The target is MAMP_02510, a YcgL domain-containing protein from Gammaproteobacteria. An antibody Fv is modelled against a site formed mainly by its helices and loops.

Target sequence: MKTYIYKSLKKEELYLYITKKDDFSEVPQELYNSMGREPQFVMELELSPEKPLARENVVTVIKNLETQGFHVQMPPRPEKLGDFVNQKKQHLH

Starting Fv: VH: EVQLVQSGAEVKKPGASVKVSCKASGYTFENDRIHWVRQAPGQGLEWIGGIRPRFNAAFYRRKFQGRVTMTADTSTSTVYMELSSLRSEDTAVYYCARQLNMTLPFDYWGQGTLVTVSS VL: DVQVTQSPSSLSASVGDRVTITCRSSESLDGLFGFNYLSWYLHKPGKAPQLLIYEGSNRASGVPDRFSGSGSGTDFTLTISSLQPEDFATYYCQQRFLISSTFGQGTKVEIK

This is the structural model for those sequences.
């Protein structure tokens, strides 16, 4: 599955995966806005179940792309535990 | 202009299966989702699941996993829902509904298909 | 699963009345990145459901301006500012989280 990966300009280590280059029509508006208005294109990648990703479950990523049309890769850990808890209480904005 | 036309009413016995079709016209049938919603007599609307036809990628409410299968034929712009191991409580009107993309609601609905499960 | 509860289950009102229907979600719909949506539908016997309000407050095409939606978090309302004879129907709220959907149990509006 051909996939296009974008990086947030506002939140470090936040990545967005979509199936059509520069087509964010399937991406929730608040998510798009959180990426800094023009998410930075990082790479095109061919996903398959046989080719693991470093930090994401490739099968889950493919399922998300096929069903909901996008996948969000969250940072590997919060900046601070307290900040993470507060983000959860605010629905992880 | 956009239309979802469903197959006709079905009468089934308990333990059988039913397959309902939903044919889309008036738009490009590839990038949307088709959902299935039912209404049993005297009950509210109940979401069953949906499918993204482009990838033939189905997703089901947990209650129906194992009994429901959704498939798409993009060459005929048709989605199918098959419900197996039918029980009397599966008697309902079954609707298909379009979701144009992830951020949008169900804007167009089929006319409904009555499925009756009786002994 | 998120549960969605409507109130009241039914009501009777006169033409011209202001009608308010509430919808409460068991979890907050103020999600990270906007994964949660709330919509309202009208359903008449023998007809397909009809979209009225989406994303909490936006009217669908062709829906009269007497219909309005408001709310956030767990509590949402549908308001009909001046009830008309054609507004006799059952109204459903719908919560969506990504690809998943849950309907409220419905509110039957009867016009005297």
């Amino acid at each position: 599955m051909k996939t296009y990966i974008y990086k947030s300009l506002k939140k470090e280590e936040l990545y967005l995966y979509i199936t059509k280059k520069d087509d964010f029509s399937e991406v929730p508006q608040e998510l798009y806005n959180s990426m800094g208005r023009e998410p930075q294109f990082v790479m095109e990648l061919e996903l398959s179940p046989e080719k693991p990703l470093a930090r994401e479950n490739v099968v889950t990523v493919i399922k998300n792309l096929e069903t909901q049309g996008f996948h969000v890769q969250m940072p590997p850990r919060p900046e601070k535990l307290g900040d993470f808890v507060n983000q959860k209480k605010q629905h992880l904005h | 202009e956009v239309q979802l036309v469903q197959s006709g009413a079905e009468v089934k016995k308990p333990g059988a299966s039913v397959k309902v079709s939903c044919k889309a016209s008036g738009y490009t049938f590839e990038n949307d989702r088709i959902h299935w919603v039912r209404q049993a007599p005297g009950q509210g609307l109940e979401w069953i699941g949906g499918i993204r036809p482009r990838f033939n990628a189905a997703f089901y409410r947990r209650k129906f996993q194992g009994r429901v299968t959704m498939t798409a034929d993009t060459s005929t712009s048709t989605v199918y829902m098959e419900l197996s191991s039918l029980r009397s409580e599966d008697t309902a009107v079954y609707y298909c509904a379009r979701q144009l993309n992830m951020t949008l609601p169900f804007d167009y609905w089929g006319q409904g298909t009555l499925v009756t499960v009786s002994s | 699963d998120v549960q969605v509860t409507q109130s009241p289950s039914s009501l009777s009102a006169s033409v011209g009345d202001r009608v308010t229907i509430t919808c409460r979600s068991s979890e907050s719909l103020d999600g990270l990145f906007g994964f949660n949506y709330l919509s309202w539908y009208l359903h008449k016997p023998g007809k397909a459901p009809q979209l009225l309000i989406y994303e909490g407050s936006n009217r669908a095409s062709g829906v009269p301006d007497r219909f309005s939606g408001s709310g956030s978090g767990t509590d949402f309302t549908l308001t009909i500012s001046s009830l008309q004879p054609e507004d006799f129907a059952t109204y459903y709220c719908q919560q969506r989280f990504l690809i998943s959907s849950t309907f409220g149990q419905g509110t039957k509006v009867e016009i005297k």

Numbering is sequential along each chain. Antibody residues are marked VH or VL, and unmarked residues belong to the target. Nothing here is measured: the structures and all effects on binding are computed. Each candidate is made from, and compared with, the best design so far, called the reference.

## Candidate 1

In CDR-L1, VL D30 has no stable target contact and VL L32 grazes M74. What does VL D30Y/L32V do?

Prediction: It ranks about level, and the reference stays. Neither new residue engages the target, and VL G34 loses its backbone hydrogen bond to E30 at no apparent cost.

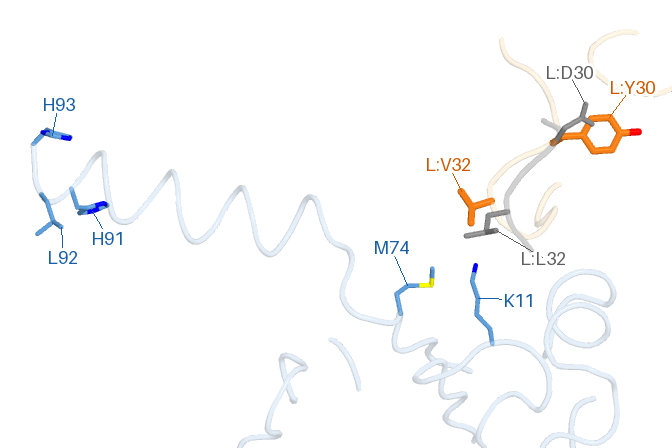
VL D30Y/L32V with K11 and M74, showing old side chains in gray, new ones in orange and target residues in blue. Each close-up shows one of several predicted models, with close polar atoms joined by dashes; the text follows the consensus of the predictions, so the two can differ.

## Candidate 2

VH R33 and VH R52 both form salt bridges with E26. The first also hydrogen-bonds to the backbone of T67 and Q68, the second to that of L65. How does VH R33L/R52Q fare?

Prediction: Predicted affinity is far lower, and the complex cannot be modelled reliably. Removing both positive partners of E26 is a likely cause.

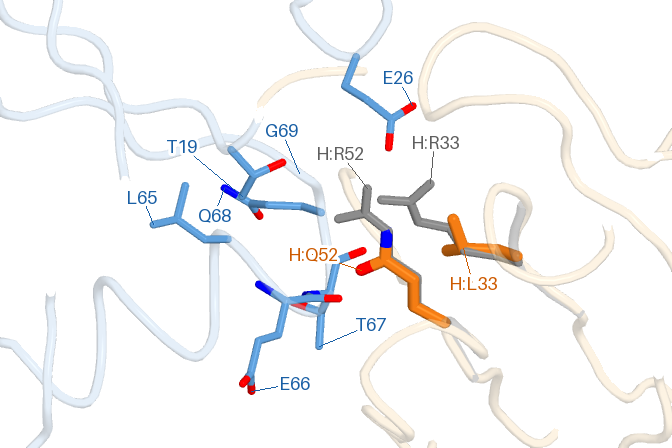
VH R33L/R52Q overlaid on the reference pose, with E26, L65, T67 and Q68.

## Candidate 3

VH R52 pairs with E26, while the backbone of VL G34 bonds to E30. What follows from VH R52Y/VL G34W?

Prediction: The ranking is essentially unchanged, so neither mutation is kept. In a shifted pose, the tyrosine brushes E26, E66 and T67, the tryptophan lies against E30 and L31, and VH R54 meets K20. These contacts may offset the lost salt bridge.

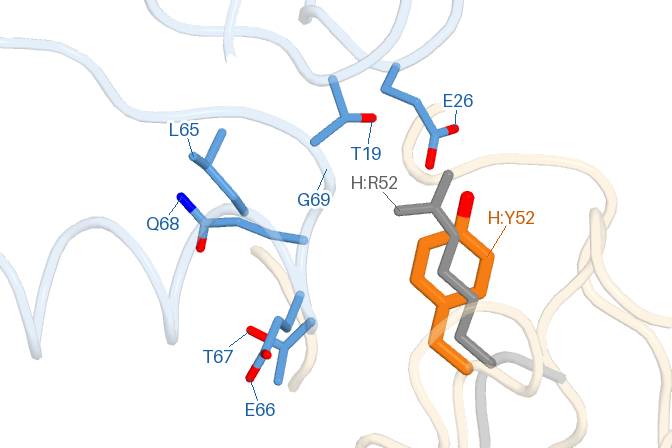
VH R52Y with E26, E66 and T67.

## Candidate 4

VH F55 rests against M1 and E66, and VL F35 against P28 and F70. What is the effect of VH F55T/VL F35I?

Prediction: It is expected to reduce affinity sharply. No dependable pose emerges, perhaps because small branched side chains cannot cover the surfaces that the rings do.

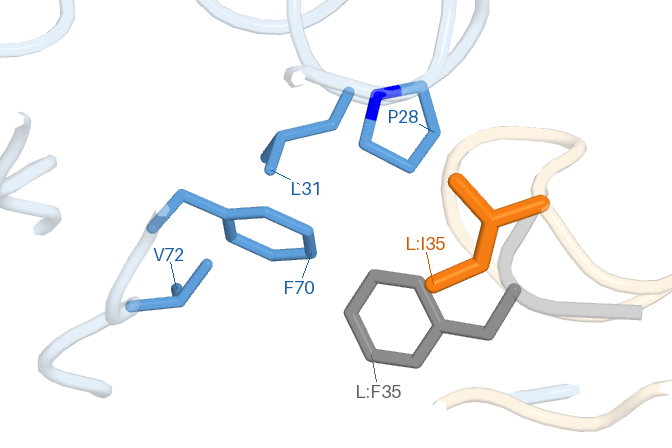
VL F35I overlaid on the reference pose, with P28, L31 and F70.

## Candidate 5

VH F55 contacts M1 and E66, and VL I99 lies along T67 and Q68. Where does VH F55L/VL I99E rank?

Prediction: It ranks lower, with an uncertain pose. Losing the ring or burying a carboxylate against the helix could each contribute.

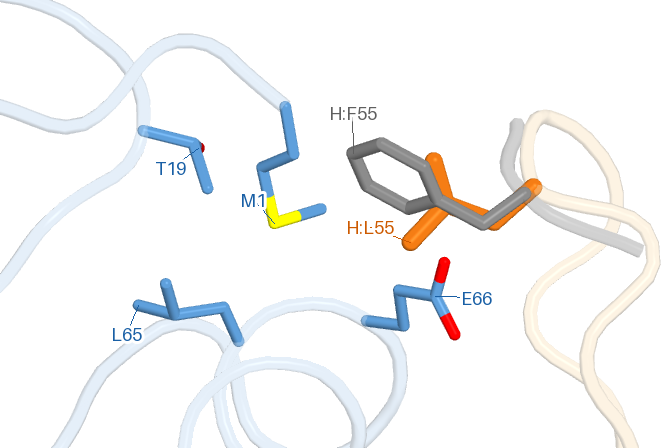
VH F55L overlaid on the reference pose, with M1 and E66.

## Candidate 6

VH R33 links E26 to the T67 and Q68 backbone, while VH F55 covers M1 and E66. How does VH R33H/F55Y compare?

Prediction: It is far inferior by the score, and its placement is unresolved. Histidine, short and mostly neutral, probably cannot replace arginine's bonds, though the tyrosine hydroxyl may also matter.

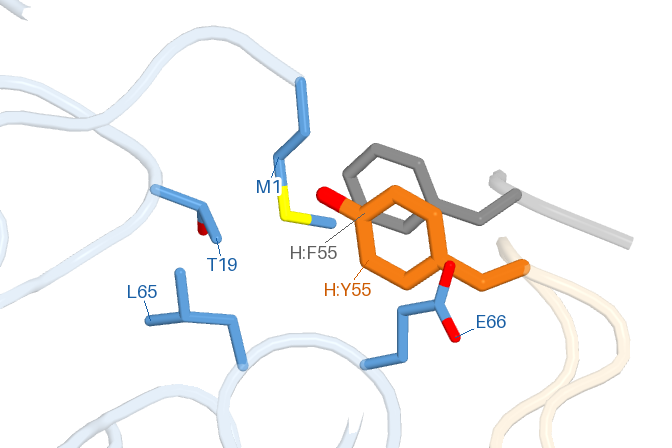
VH F55Y with M1, L65 and E66.

## Candidate 7

In CDR-H3, VH M102 contacts E26 and Q68, and its backbone bonds to E26. VL L32 grazes M74. What does VH M102A/VL L32D do?

Prediction: Predicted affinity is far higher, and this becomes the reference. Alanine keeps only the Q68 contact, but VH N101 now meets E26 and VH T103 meets P28. The aspartate just brushes E30. A smaller side chain may let CDR-H3 settle closer, although neither mutation is tested alone.

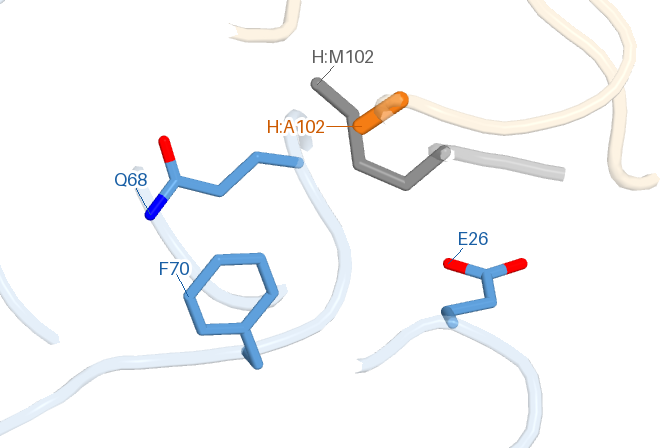
VH M102A with E26, Q68 and F70.

## Candidate 8

VL F35 now sits among P28, L31, F70 and V72, and VL F97 contacts K89. What comes of VL F35N/F97Y?

Prediction: It ranks far lower and yields no trustworthy structure. A small polar amide is probably a poor match for this hydrophobic patch, while the tyrosine's share is unknown.

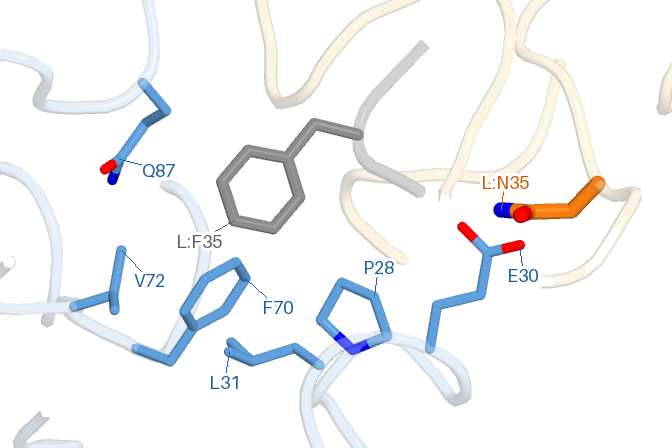
VL F35N overlaid on the reference pose, with P28, L31, F70 and V72.

## Candidate 9

VH F59 in CDR-H2 touches T67 and L92, and VL F97 in CDR-L3 touches K89. How does VH F59W/VL F97H fare?

Prediction: It is superior by the score, and both mutations carry forward. Tryptophan retains T67, while histidine has no lasting contact. The broader ring may cover T67 better, but the contacts do not clearly explain the gain.

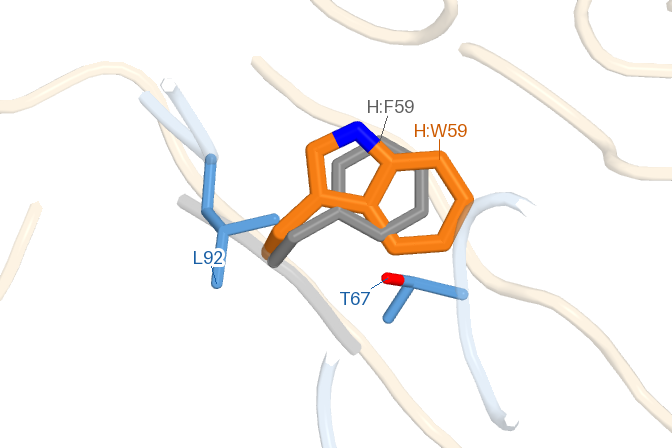
VH F59W with T67 and L92.

## Candidate 10

VH A102 lies against Q68, and VL L98 against F70. What is the effect of VH A102M/VL L98P?

Prediction: The pair is expected to reduce affinity greatly. Methionine contacts Q68 and F70 and regains the backbone bond to E26, but VH N101 and VH T103 lose their packing. Proline touches Q68 instead of F70. This fits a preference for a small residue at VH 102, though proline may also distort CDR-L3.

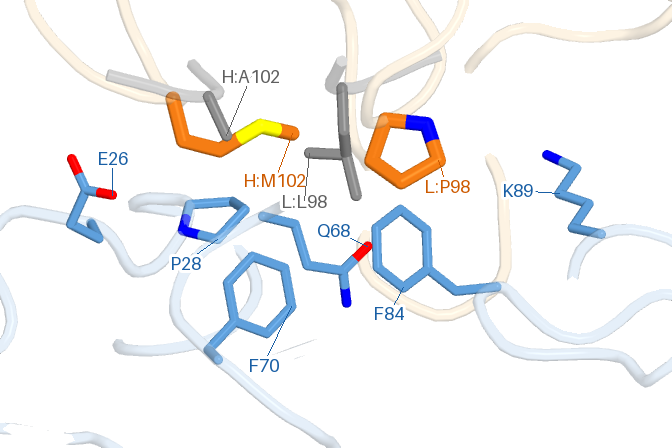
VH A102M/VL L98P with E26, P28, Q68 and F70.

## Candidate 11

VH R54 has no persistent target contact, and VL S100 only skims L92 and H93. Where does VH R54N/VL S100G rank?

Prediction: It ranks far lower. Neither new residue engages the target, so the contacts leave this unexplained. Altered charge or loop flexibility could be involved.

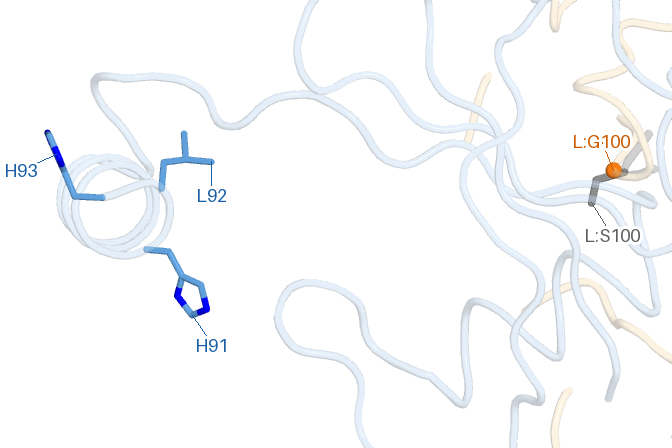
VL S100G with H91, L92 and H93.

## Candidate 12

VL F33 nestles against L31, S34 and M74, with a main-chain hydrogen bond to L31. VL L98 contacts F70. How does VL F33D/L98V compare?

Prediction: Predicted affinity is much lower. Aspartate merely grazes E30 and L31, valine contacts Q68 and F70, and CDR-H3 trades contacts with Q68 and P28 for E26. Replacing a hydrophobic ring with an acid near E30 is a plausible cause.

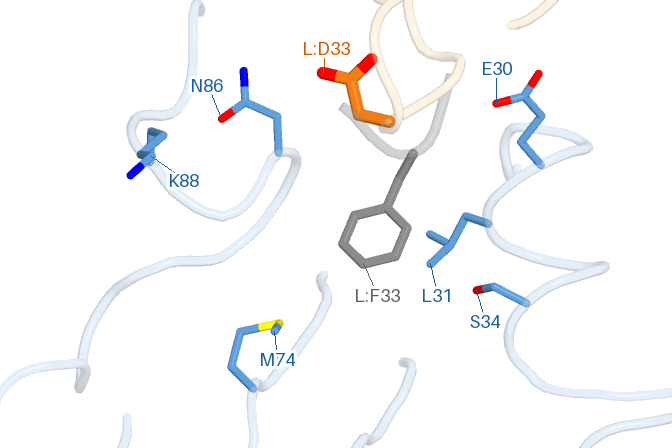
VL F33D with E30, L31, S34 and M74.

## Candidate 13

VH N31 lightly touches E26, as VL S100 does L92 and H93. What does VH N31R/VL S100T do?

Prediction: It is comparable by the score, and the reference stays. Arginine sits near the like-charged K20, threonine has no stable contact, and VH R52 loses a bond to the E66 backbone. The net effect appears small.

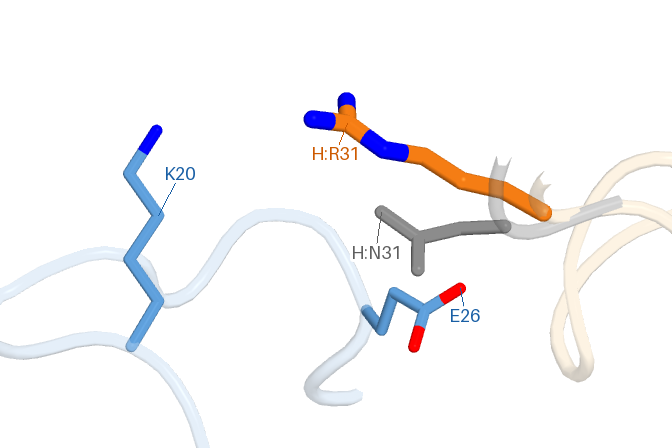
VH N31R with K20 and E26.

## Candidate 14

VH F29 in CDR-H1 makes no regular target contact, while VH N101 rests on E26. What follows from VH F29L/N101K?

Prediction: It is expected to enhance affinity and becomes the reference. Leucine stays off the target, while lysine lies against S25 and hydrogen-bonds to its backbone. Lysine's longer reach may explain the gain, but an indirect effect of leucine is possible.

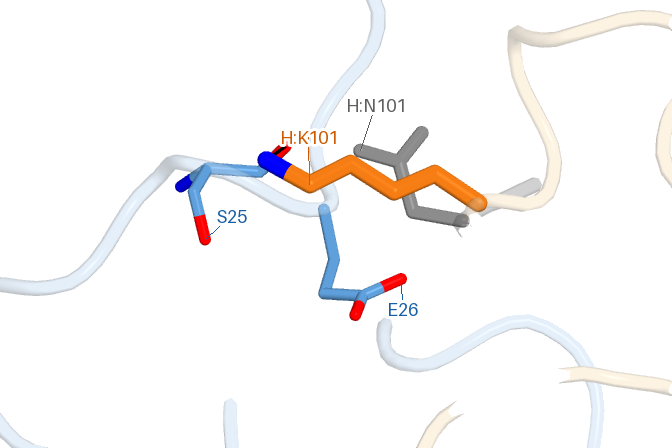
VH N101K with S25 and E26.

## Candidate 15

VH R52 pairs with E26 and bonds to the L65 and E66 backbone. VL G34 skims P28 and E30. How does VH R52Y/VL G34Y fare?

Prediction: It is inferior by the score. VH Y52 contacts E66 and T67 without arginine's bonds, and VL Y34 finds no steady partner. VH R54 gains contacts, while VH A58 and VL F33 lose some. Unlike in candidate 3, no new packing at VL 34 compensates, which may explain the difference.

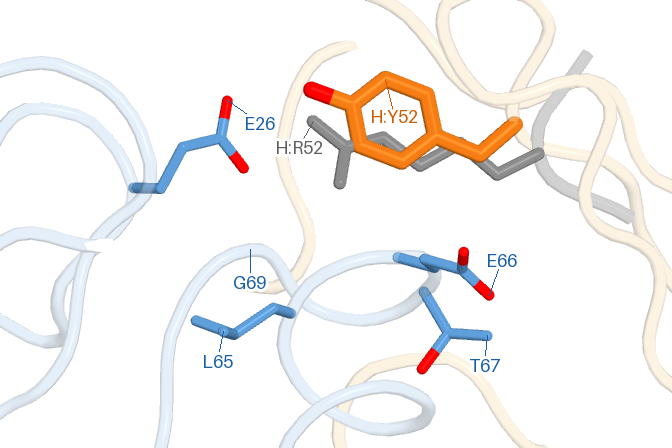
VH R52Y with E26, L65, E66 and T67.

## Candidate 16

VH R33 holds E26 and the T67 and Q68 backbone, and VH A102 touches Q68. Where does VH R33I/A102Y rank?

Prediction: It ranks lower. The pose shifts, leaving isoleucine barely reaching T67. Tyrosine spreads over P28, Q68 and F70, its backbone bonds to E26, and VH E30 gains a salt bridge with K20. These gains apparently fail to make up for arginine's lost bonds.

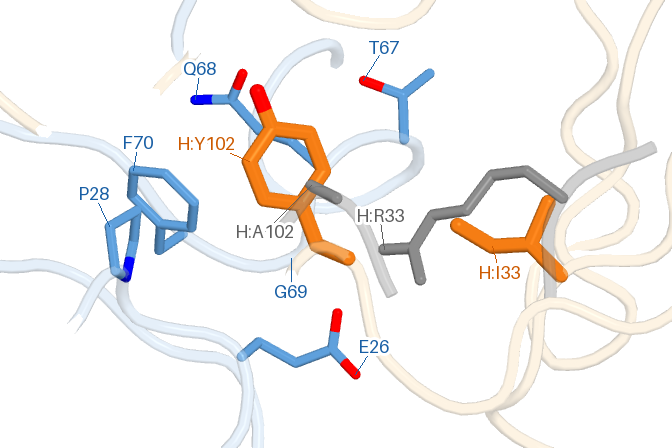
VH R33I/A102Y with E26, P28, T67, Q68 and F70.

## What the predictions favor

The best design is candidate 14, which ranks far higher than the start and carries VH F29L/F59W/N101K/M102A and VL L32D/F97H.

Final Fv: VH: EVQLVQSGAEVKKPGASVKVSCKASGYTLENDRIHWVRQAPGQGLEWIGGIRPRFNAAWYRRKFQGRVTMTADTSTSTVYMELSSLRSEDTAVYYCARQLKATLPFDYWGQGTLVTVSS VL: DVQVTQSPSSLSASVGDRVTITCRSSESLDGDFGFNYLSWYLHKPGKAPQLLIYEGSNRASGVPDRFSGSGSGTDFTLTISSLQPEDFATYYCQQRHLISSTFGQGTKVEIK

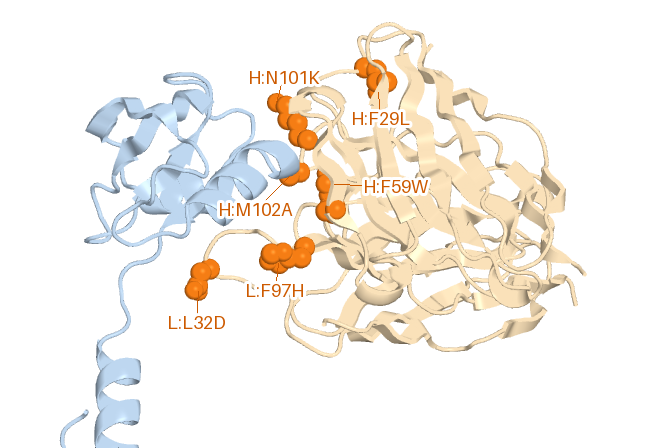
The final complex, with the target in pale blue, the Fv in pale orange and side chains that differ from the start as orange spheres.

The predictions favor arginines at VH 33 and VH 52, which pair with E26 and bond to the backbone from L65 to Q68. They also favor phenylalanines at VL 33 and VL 35, covering the hydrophobic surface of P28, L31, F70 and M74. Aromatic VH F55 and VH W59, with aliphatic VL L98 and VL I99, complete the packing from E66 to F70. In CDR-H3, the preferred arrangement is lysine at VH 101, reaching S25, beside a small residue at VH 102.

The predictions disfavor removing the arginines without compensation, putting small or polar residues in place of the CDR-L1 rings, and introducing glutamate, proline or glycine at the tested CDR-L3 positions. Because every candidate changes two residues, each single-position preference remains an inference.